# Fitting a minibinder to a bacterial effector-binding domain

The target was the effector-binding domain of a bacterial transcription activator from the Bacteroidota/Chlorobiota group. Its binding site spanned helices, strands and loops, with aromatic and charged side chains among them.

Target sequence: MEVRIVQLNSQPALSISVTCTFAELGNKFGEIYSEIGAYIKSNSIKAAGYPFGIYHSFSPEKIELEAGIPVEAGAAGEGRIKTMQTYGGKAANGTFTGHYDKLKEAWQLFAKLVDDEKHELNGPCFEVYVTDPEEEPDSSKWITELYTPVK

Starting binder, 81 residues in four helices: QEDDSFGFRLSSYFYHHAAKSAAYIFLLFLLRKSKDMSYEELEEYVDRFLERVAKDYDKEFADELREDFERVLEKIKARRQ

This is the structural model for those sequences.
């Protein structure tokens, strides 16, 4: 994995934010994307990018997660589906290719490389899920982008 | 059809792995937060986190994480000297 410094453009998005335990994360991702997916379909909203997950904070007891998808400008949310702007600015980026069973090793390596290169961290980490597993059955080709904001 | 595939099927593939990857994302959060904490506070924060992982998720995974987190704590300690 190579760490790159990139300049990201902010995008309009729909998201849901939850506070959950470490063990609940997978279920919360599933609930969030199912709810946003159904909402987008029912309202004929156009997706404008790839799904993402933002890890806003950790305590020993709880995680604050925001997950969503970029959408066309002017789309409105409903209930706990909120409009937001994705991160715009400077970030360290790592590209992981492969099945999600190796994603923890990718984050471990990314964290090590970012720290070794002495980048000054400046906000919550996030993932962008570039490959839809339903459109690419070969998991060796699945792309997940890792990001941490930097100064 | 595309909307259904997007929301539901991504979560099906991702479900088992989100928790484990988040543990290493916590490592980056800890590195960012370490500037505002004493070394003793960092040790306590890590210990409490690993106790929660062991209790609420998987003890073997928590033991695996402890080794990695102790290395990061040693690195932070060395930088402060």
């Amino acid at each position: 994995m190579e760490v790159r410094i990139v300049q990201l453009n902010s995008q309009p998005a729909l998201s849901i934010s939850v506070t959950c335990t470490f063990a609940e994360l997978g279920n919360k991702f599933g609930e969030i994307y199912s709810e946003i997916g159904a909402y987008i379909k029912s309202n004929s909203i156009k997706a404008a990018g790839y799904p993402f997950g933002i890890y806003h904070s950790f305590s020993p007891e709880k995680i604050e997660l925001e997950a969503g998808i970029p959408v066309e400008a002017g789309a409105a949310g409903e209930g706990r589906i909120k409009t937001m702007q994705t991160y715009g600015g400077k970030a360290a980026n790592g590209t992981f290719t492969g099945h999600y069973d190796k994603l923890k090793e990718a984050w471990q390596l990314f964290a090590k490389l970012v720290d070794d290169e002495k980048h000054e961290l400046n906000g919550p980490c996030f993932e962008v899920y570039v490959t839809d597993p339903e459109e690419e059955p070969d998991s060796s080709k699945w792309i997940t982008e890792l990001y941490t904001p930097v100064k | 059809q595309e909307d259904d595939s997007f929301g539901f099927r991504l979560s099906s593939y991702f479900y088992h792995h989100a928790a484990k990857s988040a543990a290493y994302i916590f490592l980056l959060f800890l590195l960012r937060k370490s500037k505002d904490m004493s070394y003793e506070e960092l040790e306590e924060y890590v210990d409490r986190f690993l106790e929660r992982v062991a209790k609420d998720y998987d003890k073997e995974f928590a033991d695996e994480l402890r080794e990695d987190f102790e290395r990061v704590l040693e690195k932070i300690k060395a930088r402060r000297q």

All structures and binding effects described here were predicted by computation, not measured in a laboratory. Each trial mutated the best binder so far, called the parent.

## Helix 2 and its flanking contacts

Trial 1 was G7A/L31H/R48T. Gly7 had grazed target Tyr33, Leu31 had rested on target Asp115, and Arg48 had lain against target Pro60 while pairing with Glu61. Adding these mutations was predicted to make binding much weaker. No reliable bound structure emerged. Threonine could not have kept the salt bridge, but the responsible mutation remained unknown.

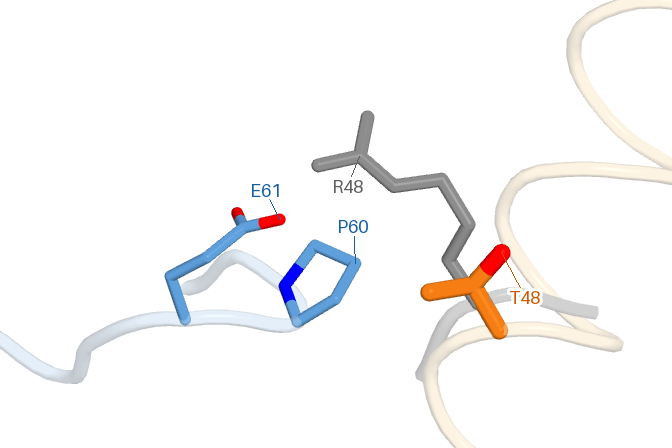
R48T beside target Pro60 and Glu61; close-ups show the old side chain in gray, the new one in orange and target residues in blue. These views use one predicted model apiece and draw its polar contacts as dashes; the text follows the consensus of the predictions, so the two can differ.

Trial 2 was F6Q/Y24K/K35A. Phe6 had touched target Pro51, Tyr24 had lain across target Lys104, Trp107 and Gln108, and Lys35 had paired with target Glu120. Predicted affinity was sharply reduced. Gln6 and Ala35 made no lasting contact. Lys24 kept the same neighbors and hydrogen-bonded to Gln108, but trading a broad ring for a positive charge beside Lys104 may have been costly.

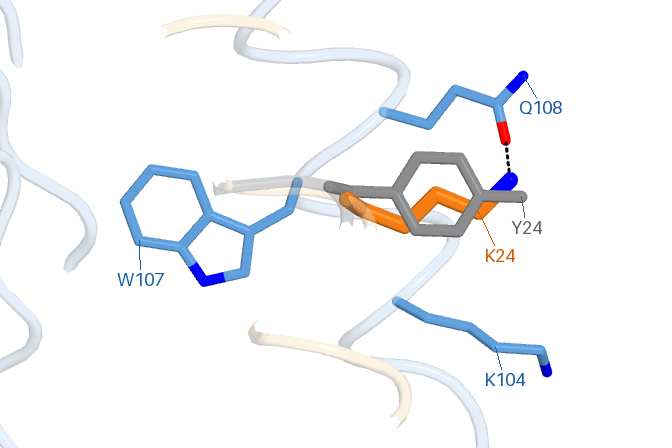
Y24K with target Lys104, Trp107 and Gln108.

Trial 3 was S5A/R9Q/L31I. Ser5 had lacked a steady partner, Arg9 had formed a salt bridge with target Glu134, and Leu31 had touched target Asp115. The resulting binder was predicted to grip less firmly than the parent. Ala5 stayed free, and Ile31 added target Leu121. Neutral Gln9 still touched Glu134 but lost the salt bridge, which possibly outweighed that gain.

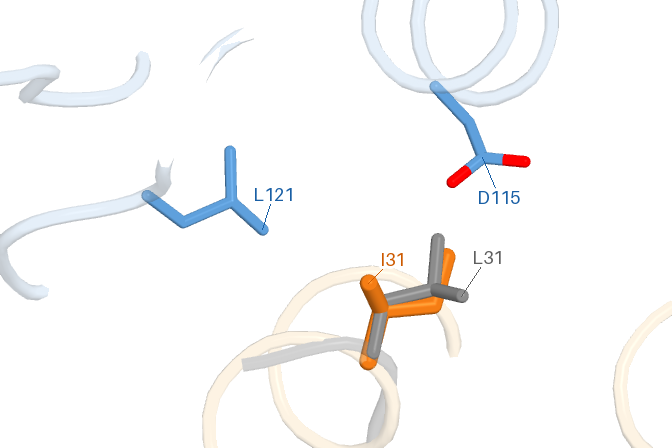
L31I with target Asp115 and Leu121.

Trial 4 was F26Y/K35R. Phe26 had packed against target Phe58, and Lys35 had paired with target Glu120. Relative to the parent, this variant was expected to bind far worse. Tyr26 kept Phe58, whereas Arg35 only brushed Glu120 and Leu121. The added hydroxyl may have suited its nonpolar surroundings poorly, though the contacts hardly explained so large a loss.

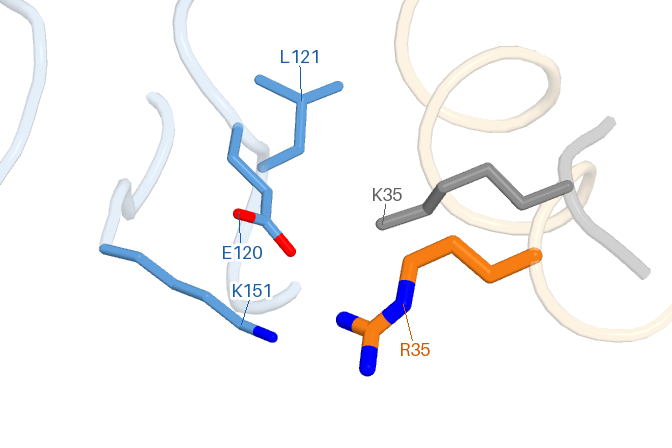
K35R with target Glu120, Leu121 and Lys151.

## Around the target's Phe58 and Pro60

Trial 5 was Y45L/R52K, both in helix 3. Tyr45 had touched target Pro60 and hydrogen-bonded to the Phe58 backbone, while Arg52 had lain against target Pro60 and Glu61. Predicted binding dropped. Both new residues touched only Pro60. Leucine has no hydroxyl to offer the backbone and lysine is shorter than arginine, so either could have loosened this edge.

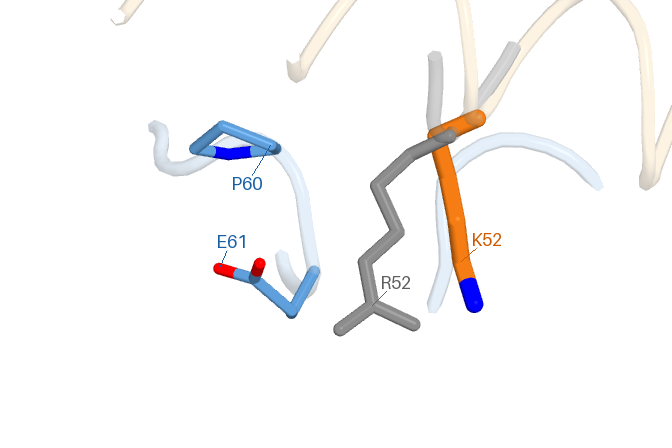
R52K with target Pro60 and Glu61.

Trial 6 was D4H/F29L. Asp4 had paired with target Lys41, and the binder's Phe29 had covered target Ser57 and Phe58. These mutations were predicted to weaken binding greatly. His4 found no stable partner, and Leu29 retained only Phe58. Losing a charge pair and covering less of the strand were both plausible causes.

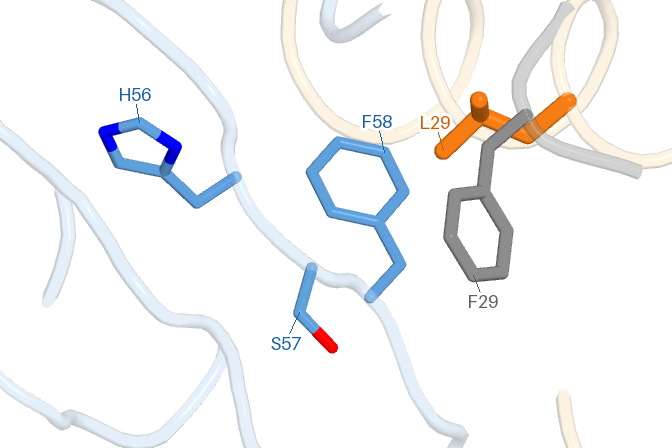
F29L with target His56, Ser57 and Phe58.

## The turn into helix 2 and the helix's strand-facing side

Trial 7 was H17Y/S21A. His17, in the turn, had touched target Tyr100 and Asp101, and Ser21 had touched target Leu103 and Lys104. Predicted affinity improved, and this design became the parent. Tyr17 added target His99, while Ala21 kept only Leu103. The larger ring probably covered more surface, and alanine both favors a helix and suits a leucine neighbor, but their effects were not separated. Elsewhere, binder Phe8 gained target Tyr33 and Ile69, and binder Ala22 gained target Phe58.

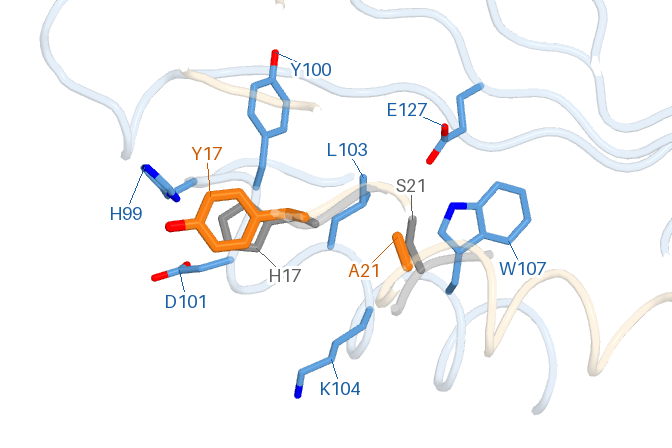
H17Y/S21A with target His99, Tyr100, Asp101, Leu103 and Lys104.

Trial 8 was F26M/F29Y. In the new parent, Phe26 had touched target Phe58 and Pro60, and the binder's Phe29 had spanned target Tyr55 through Phe58. The pair yielded a binder with a weaker predicted grip. Met26 lost Pro60. Tyr29 hydrogen-bonded to the backbone of target Tyr55 and Cys125 but left His56 and Ser57. The new bonds may not have repaid the lost packing and the cost of stripping water from a hydroxyl.

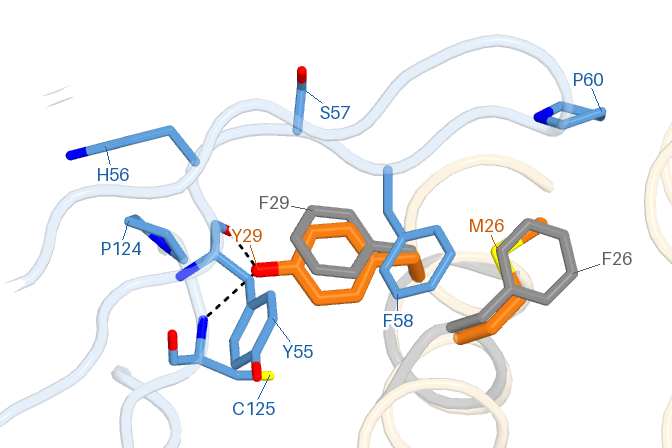
F26M/F29Y with target Tyr55, His56, Ser57, Phe58, Pro60 and Cys125.

## Helix 1 and the target's Tyr100

Trial 9 was F8E/Y13E/R32Q. Phe8 had touched target Tyr33, Ile36, Gly37 and Ile69, and Tyr13 had touched target Tyr100, Pro133 and Trp142. Arg32 had rested on target Leu121 and hydrogen-bonded to the Gly123 backbone. This variant was expected to bind about as well as the parent, which was kept. Glu8 had no steady contact, Glu13 traded Pro133 for a hydrogen bond to target His99, and Gln32 kept only Leu121. The lost contacts were perhaps dispensable, or offset by gains.

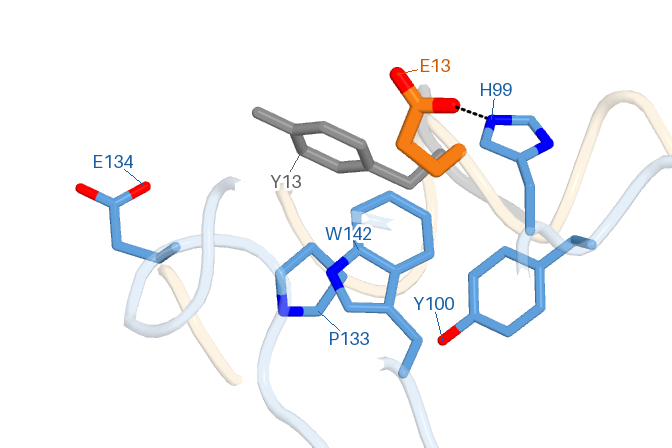
Y13E with target His99, Tyr100, Pro133 and Trp142.

Trial 10 was E2K/F14A. Glu2 had held no steady contact, whereas Phe14 had sat among target Phe29, Tyr100, Leu103 and Tyr129. Predicted binding fell steeply. Lys2 also stayed free, and Ala14 merely grazed Tyr100. The likelier cause was that a methyl group left this hydrophobic pocket largely empty.

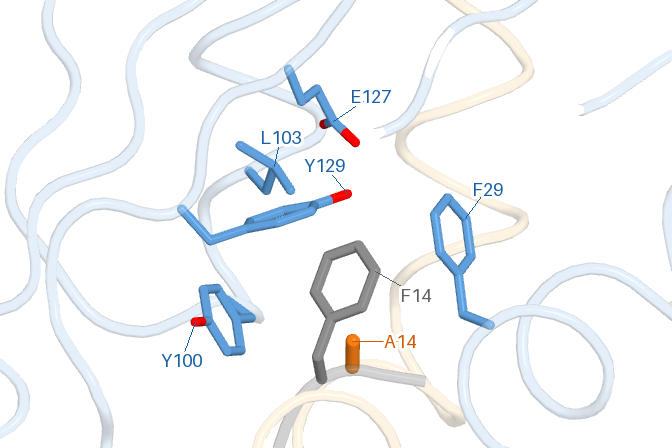
F14A with target Phe29, Tyr100, Leu103 and Tyr129.

## Helices 1 to 4 along the edges of the site

Trial 11 was R9A/A22G/R52E. Arg9 had touched target Glu134, Ala22 had nestled against target Tyr55 and Phe58, and Arg52 had touched target Glu61. Adding these mutations was predicted to make binding far weaker. Ala9 still met Glu134, but Gly22 made only glancing contacts, and Glu52 brought a negative charge close to Glu61. Repulsion, lost packing and glycine's tendency to destabilize helices could all have contributed.

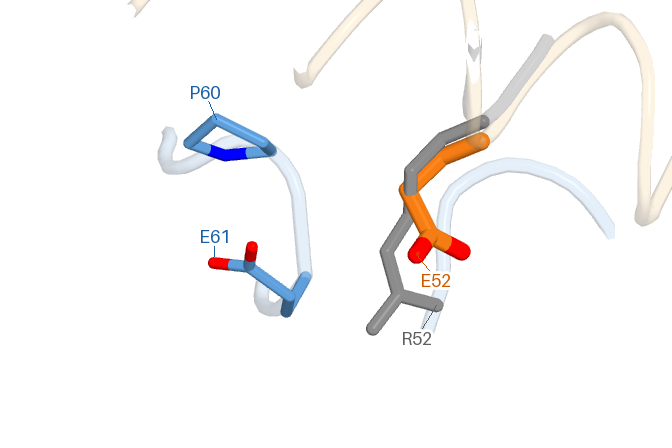
R52E with target Pro60 and Glu61.

Trial 12 was L10F/Y15L/K35I. Leu10 had touched target Tyr33, Tyr129 and Pro133, and Tyr15 had lain on target Gly26 and Gly30. Lys35 had by then only skimmed target Glu120. Predicted affinity was essentially unchanged, and the parent stayed. Phe10 added target Pro51, Leu15 kept only Gly26, and Ile35 had no lasting partner. Small gains and losses may have cancelled, and Lys35 appeared inessential in this parent.

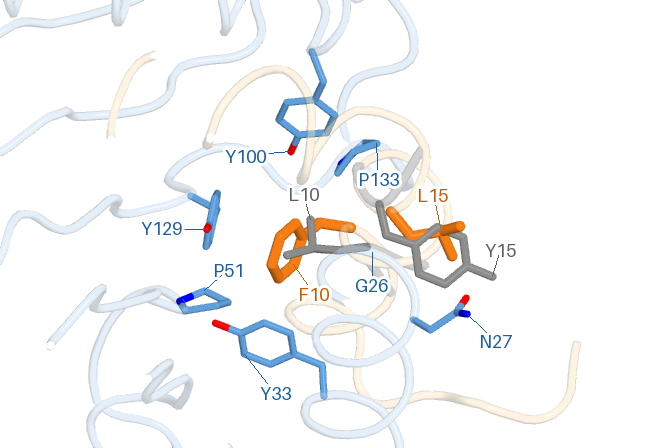
L10F/Y15L with target Gly26, Tyr33, Pro51, Tyr129 and Pro133.

Trial 13 was F6R/R52H/K75Y. Phe6 had lacked a steady contact in this parent, Arg52 had touched target Glu61, and Lys75 had paired with target Asp115 and Asp116. The resulting binder was predicted to hold the target less firmly. Arg6 formed a salt bridge with target Glu134, though binder Arg9 lost that neighbor, and His52 touched Pro60 and Glu61. Tyr75 hydrogen-bonded to both aspartates, perhaps a poor substitute for a complementary charge.

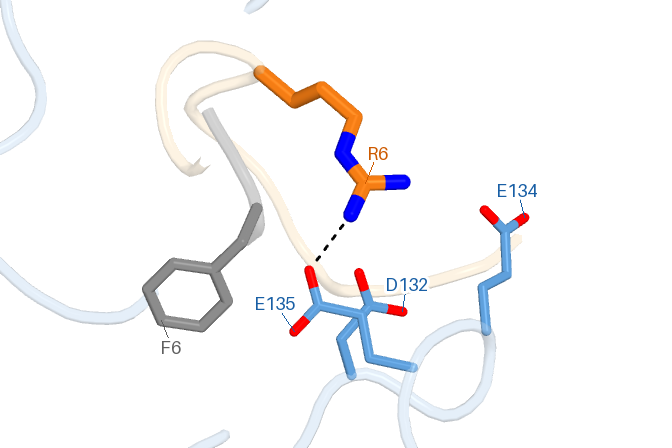
F6R with target Asp132, Glu134 and Glu135, the old binder laid onto the new pose.

Trial 14 was F6M/A19I/F61L. Phe6 had been without a stable partner, Ala19 had touched target Phe22, and Phe61 had touched target Lys104. Relative to the parent, this variant was expected to bind much worse. The complex could not be modelled with confidence, leaving no contacts to interpret. One possibility was that branched isoleucine crowded a space suited to alanine.

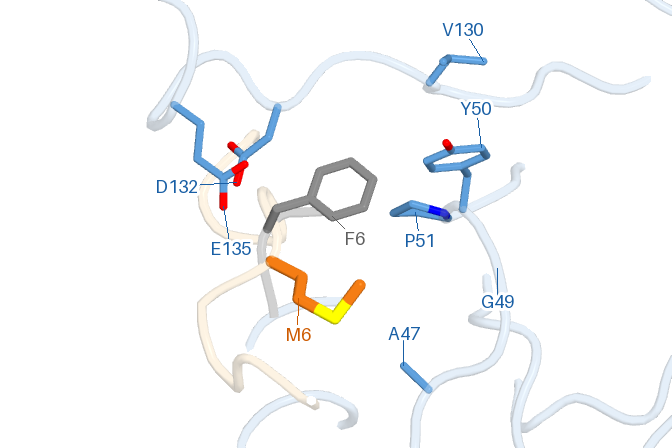
F6M with target Tyr50, Pro51, Val130 and Asp132.

Trial 15 was F49Y/E64K. Phe49 had packed against target Phe22, Phe58 and Pro60, and Glu64 had paired with target Lys104. Predicted binding dropped sharply. Tyr49 only brushed target Phe22, Ser59 and Pro60, and Lys64 made no steady contact. A hydroxyl in a nonpolar cluster and a reversed charge were both credible causes.

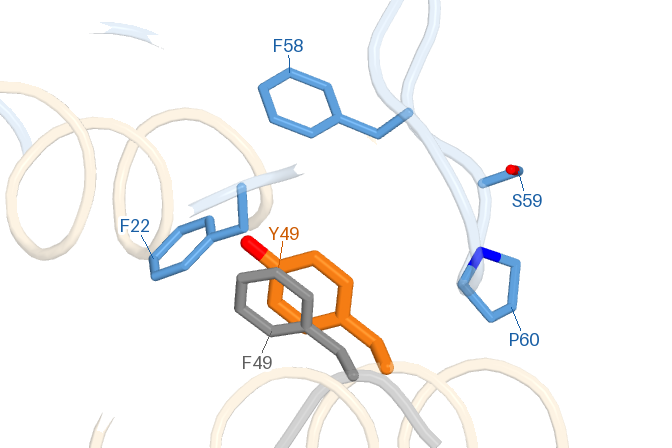
F49Y with target Phe22, Phe58, Ser59 and Pro60.

## Helix 1, its neighboring loops and the far end of helix 2

Trial 16 was D3Y/Y17K/F29L. Asp3 had grazed target Lys41, Tyr17 had covered target His99, Tyr100 and Asp101, and the binder's Phe29 had spanned target Tyr55 through Phe58. These mutations were predicted to weaken binding greatly. Tyr3 made only faint contacts, and Lys17 paired with Asp101 but lost His99. Leu29 again kept only Phe58, suggesting, as in trial 6, that it was too small for this surface.

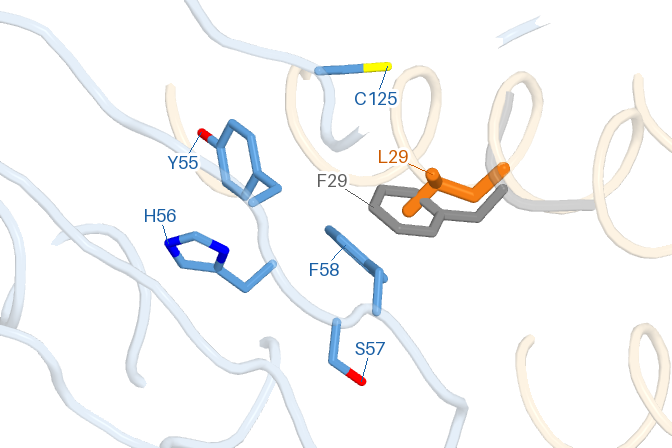
F29L with target Tyr55, His56, Ser57 and Phe58.

Trial 17 was F8E/F14L/R32Q. Phe8 had touched target Tyr33, Ile36, Gly37 and Ile69, and Phe14 had filled the pocket of target Phe29, Tyr100, Leu103 and Tyr129. Arg32 had met target Leu121 and Gly123. Predicted affinity improved, making this the new parent. Glu8 hydrogen-bonded to target Ser34, Leu14 kept all its pocket neighbors except Leu103, and Gln32 kept Leu121. Unlike alanine, leucine apparently had enough bulk. Trial 9 had shared F8E/R32Q, so the difference could reflect gaining Leu14, keeping Tyr13, or both.

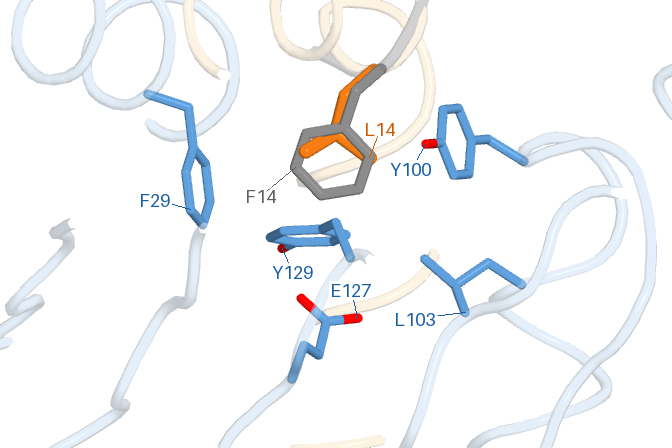
F14L with target Phe29, Tyr100, Leu103 and Tyr129.

Trial 18 was S11R/Q32F. Ser11 had lightly touched target Phe29, Gly30 and Tyr33, and Gln32 had rested on target Leu121. The pair yielded a binder with a far weaker predicted grip. Arg11 lay on Gly30 and Phe32 on Leu121, while binder Leu14, Leu28 and Phe29 lost target Phe29, Trp107 and Tyr55, respectively. The added bulk may have propped the helices away from the surface.

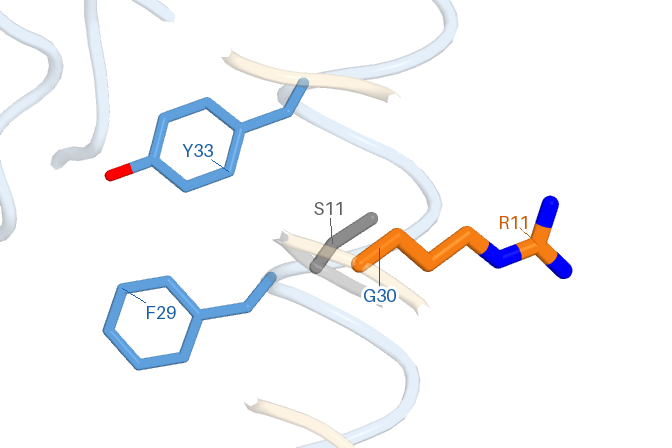
S11R with target Phe29, Gly30 and Tyr33.

## What the target wanted from a binder

The best design came from trial 17. It carried F8E/F14L/H17Y/S21A/R32Q and was predicted to bind far better than the starting binder, with a confidently modelled interface.

Final sequence: QEDDSFGERLSSYLYHYAAKAAAYIFLLFLLQKSKDMSYEELEEYVDRFLERVAKDYDKEFADELREDFERVLEKIKARRQ

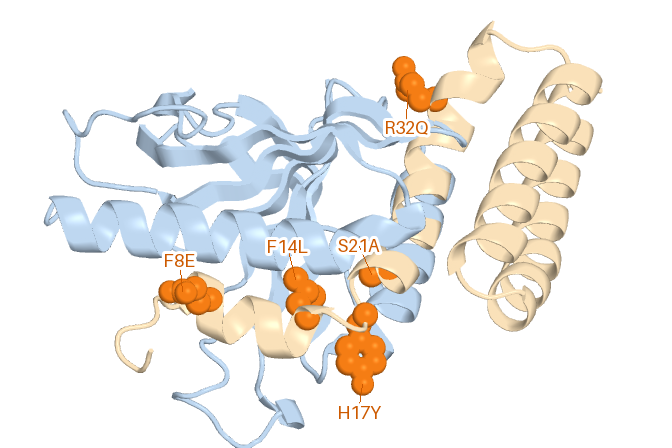
The final complex, with the target in pale blue, the binder in pale orange and side chains that differ from the start as orange spheres.

Since mutations always came in groups, each preference remained an inference. The predictions favored a hydrophobic center carried by helices 1 and 2. Binder position 14 needed a substantial nonpolar side chain, such as leucine, among target Phe29, Tyr100 and Tyr129, with leucine or phenylalanine nearby at 10. Tyrosine suited position 17 beside target His99 and position 24 over target Trp107. Phenylalanines at 26, 29 and 49 suited the surface around target Phe58. Binder Ile25 and Leu28, never varied, also packed against target Trp107 and Cys125.

The predictions also favored small residues at binder positions 11, 19, 21 and 22, and complementary charges around the rim: Arg9 near target Asp132 and Glu134, Arg48 and Arg52 near target Glu61, Glu64 near target Lys104, and Lys75 near target Asp115 and Asp116. They argued against emptying the pocket at 14, shrinking Phe29, adding hydroxyls to the three phenylalanines, putting glycine at 22, crowding the small positions, or placing like charges side by side.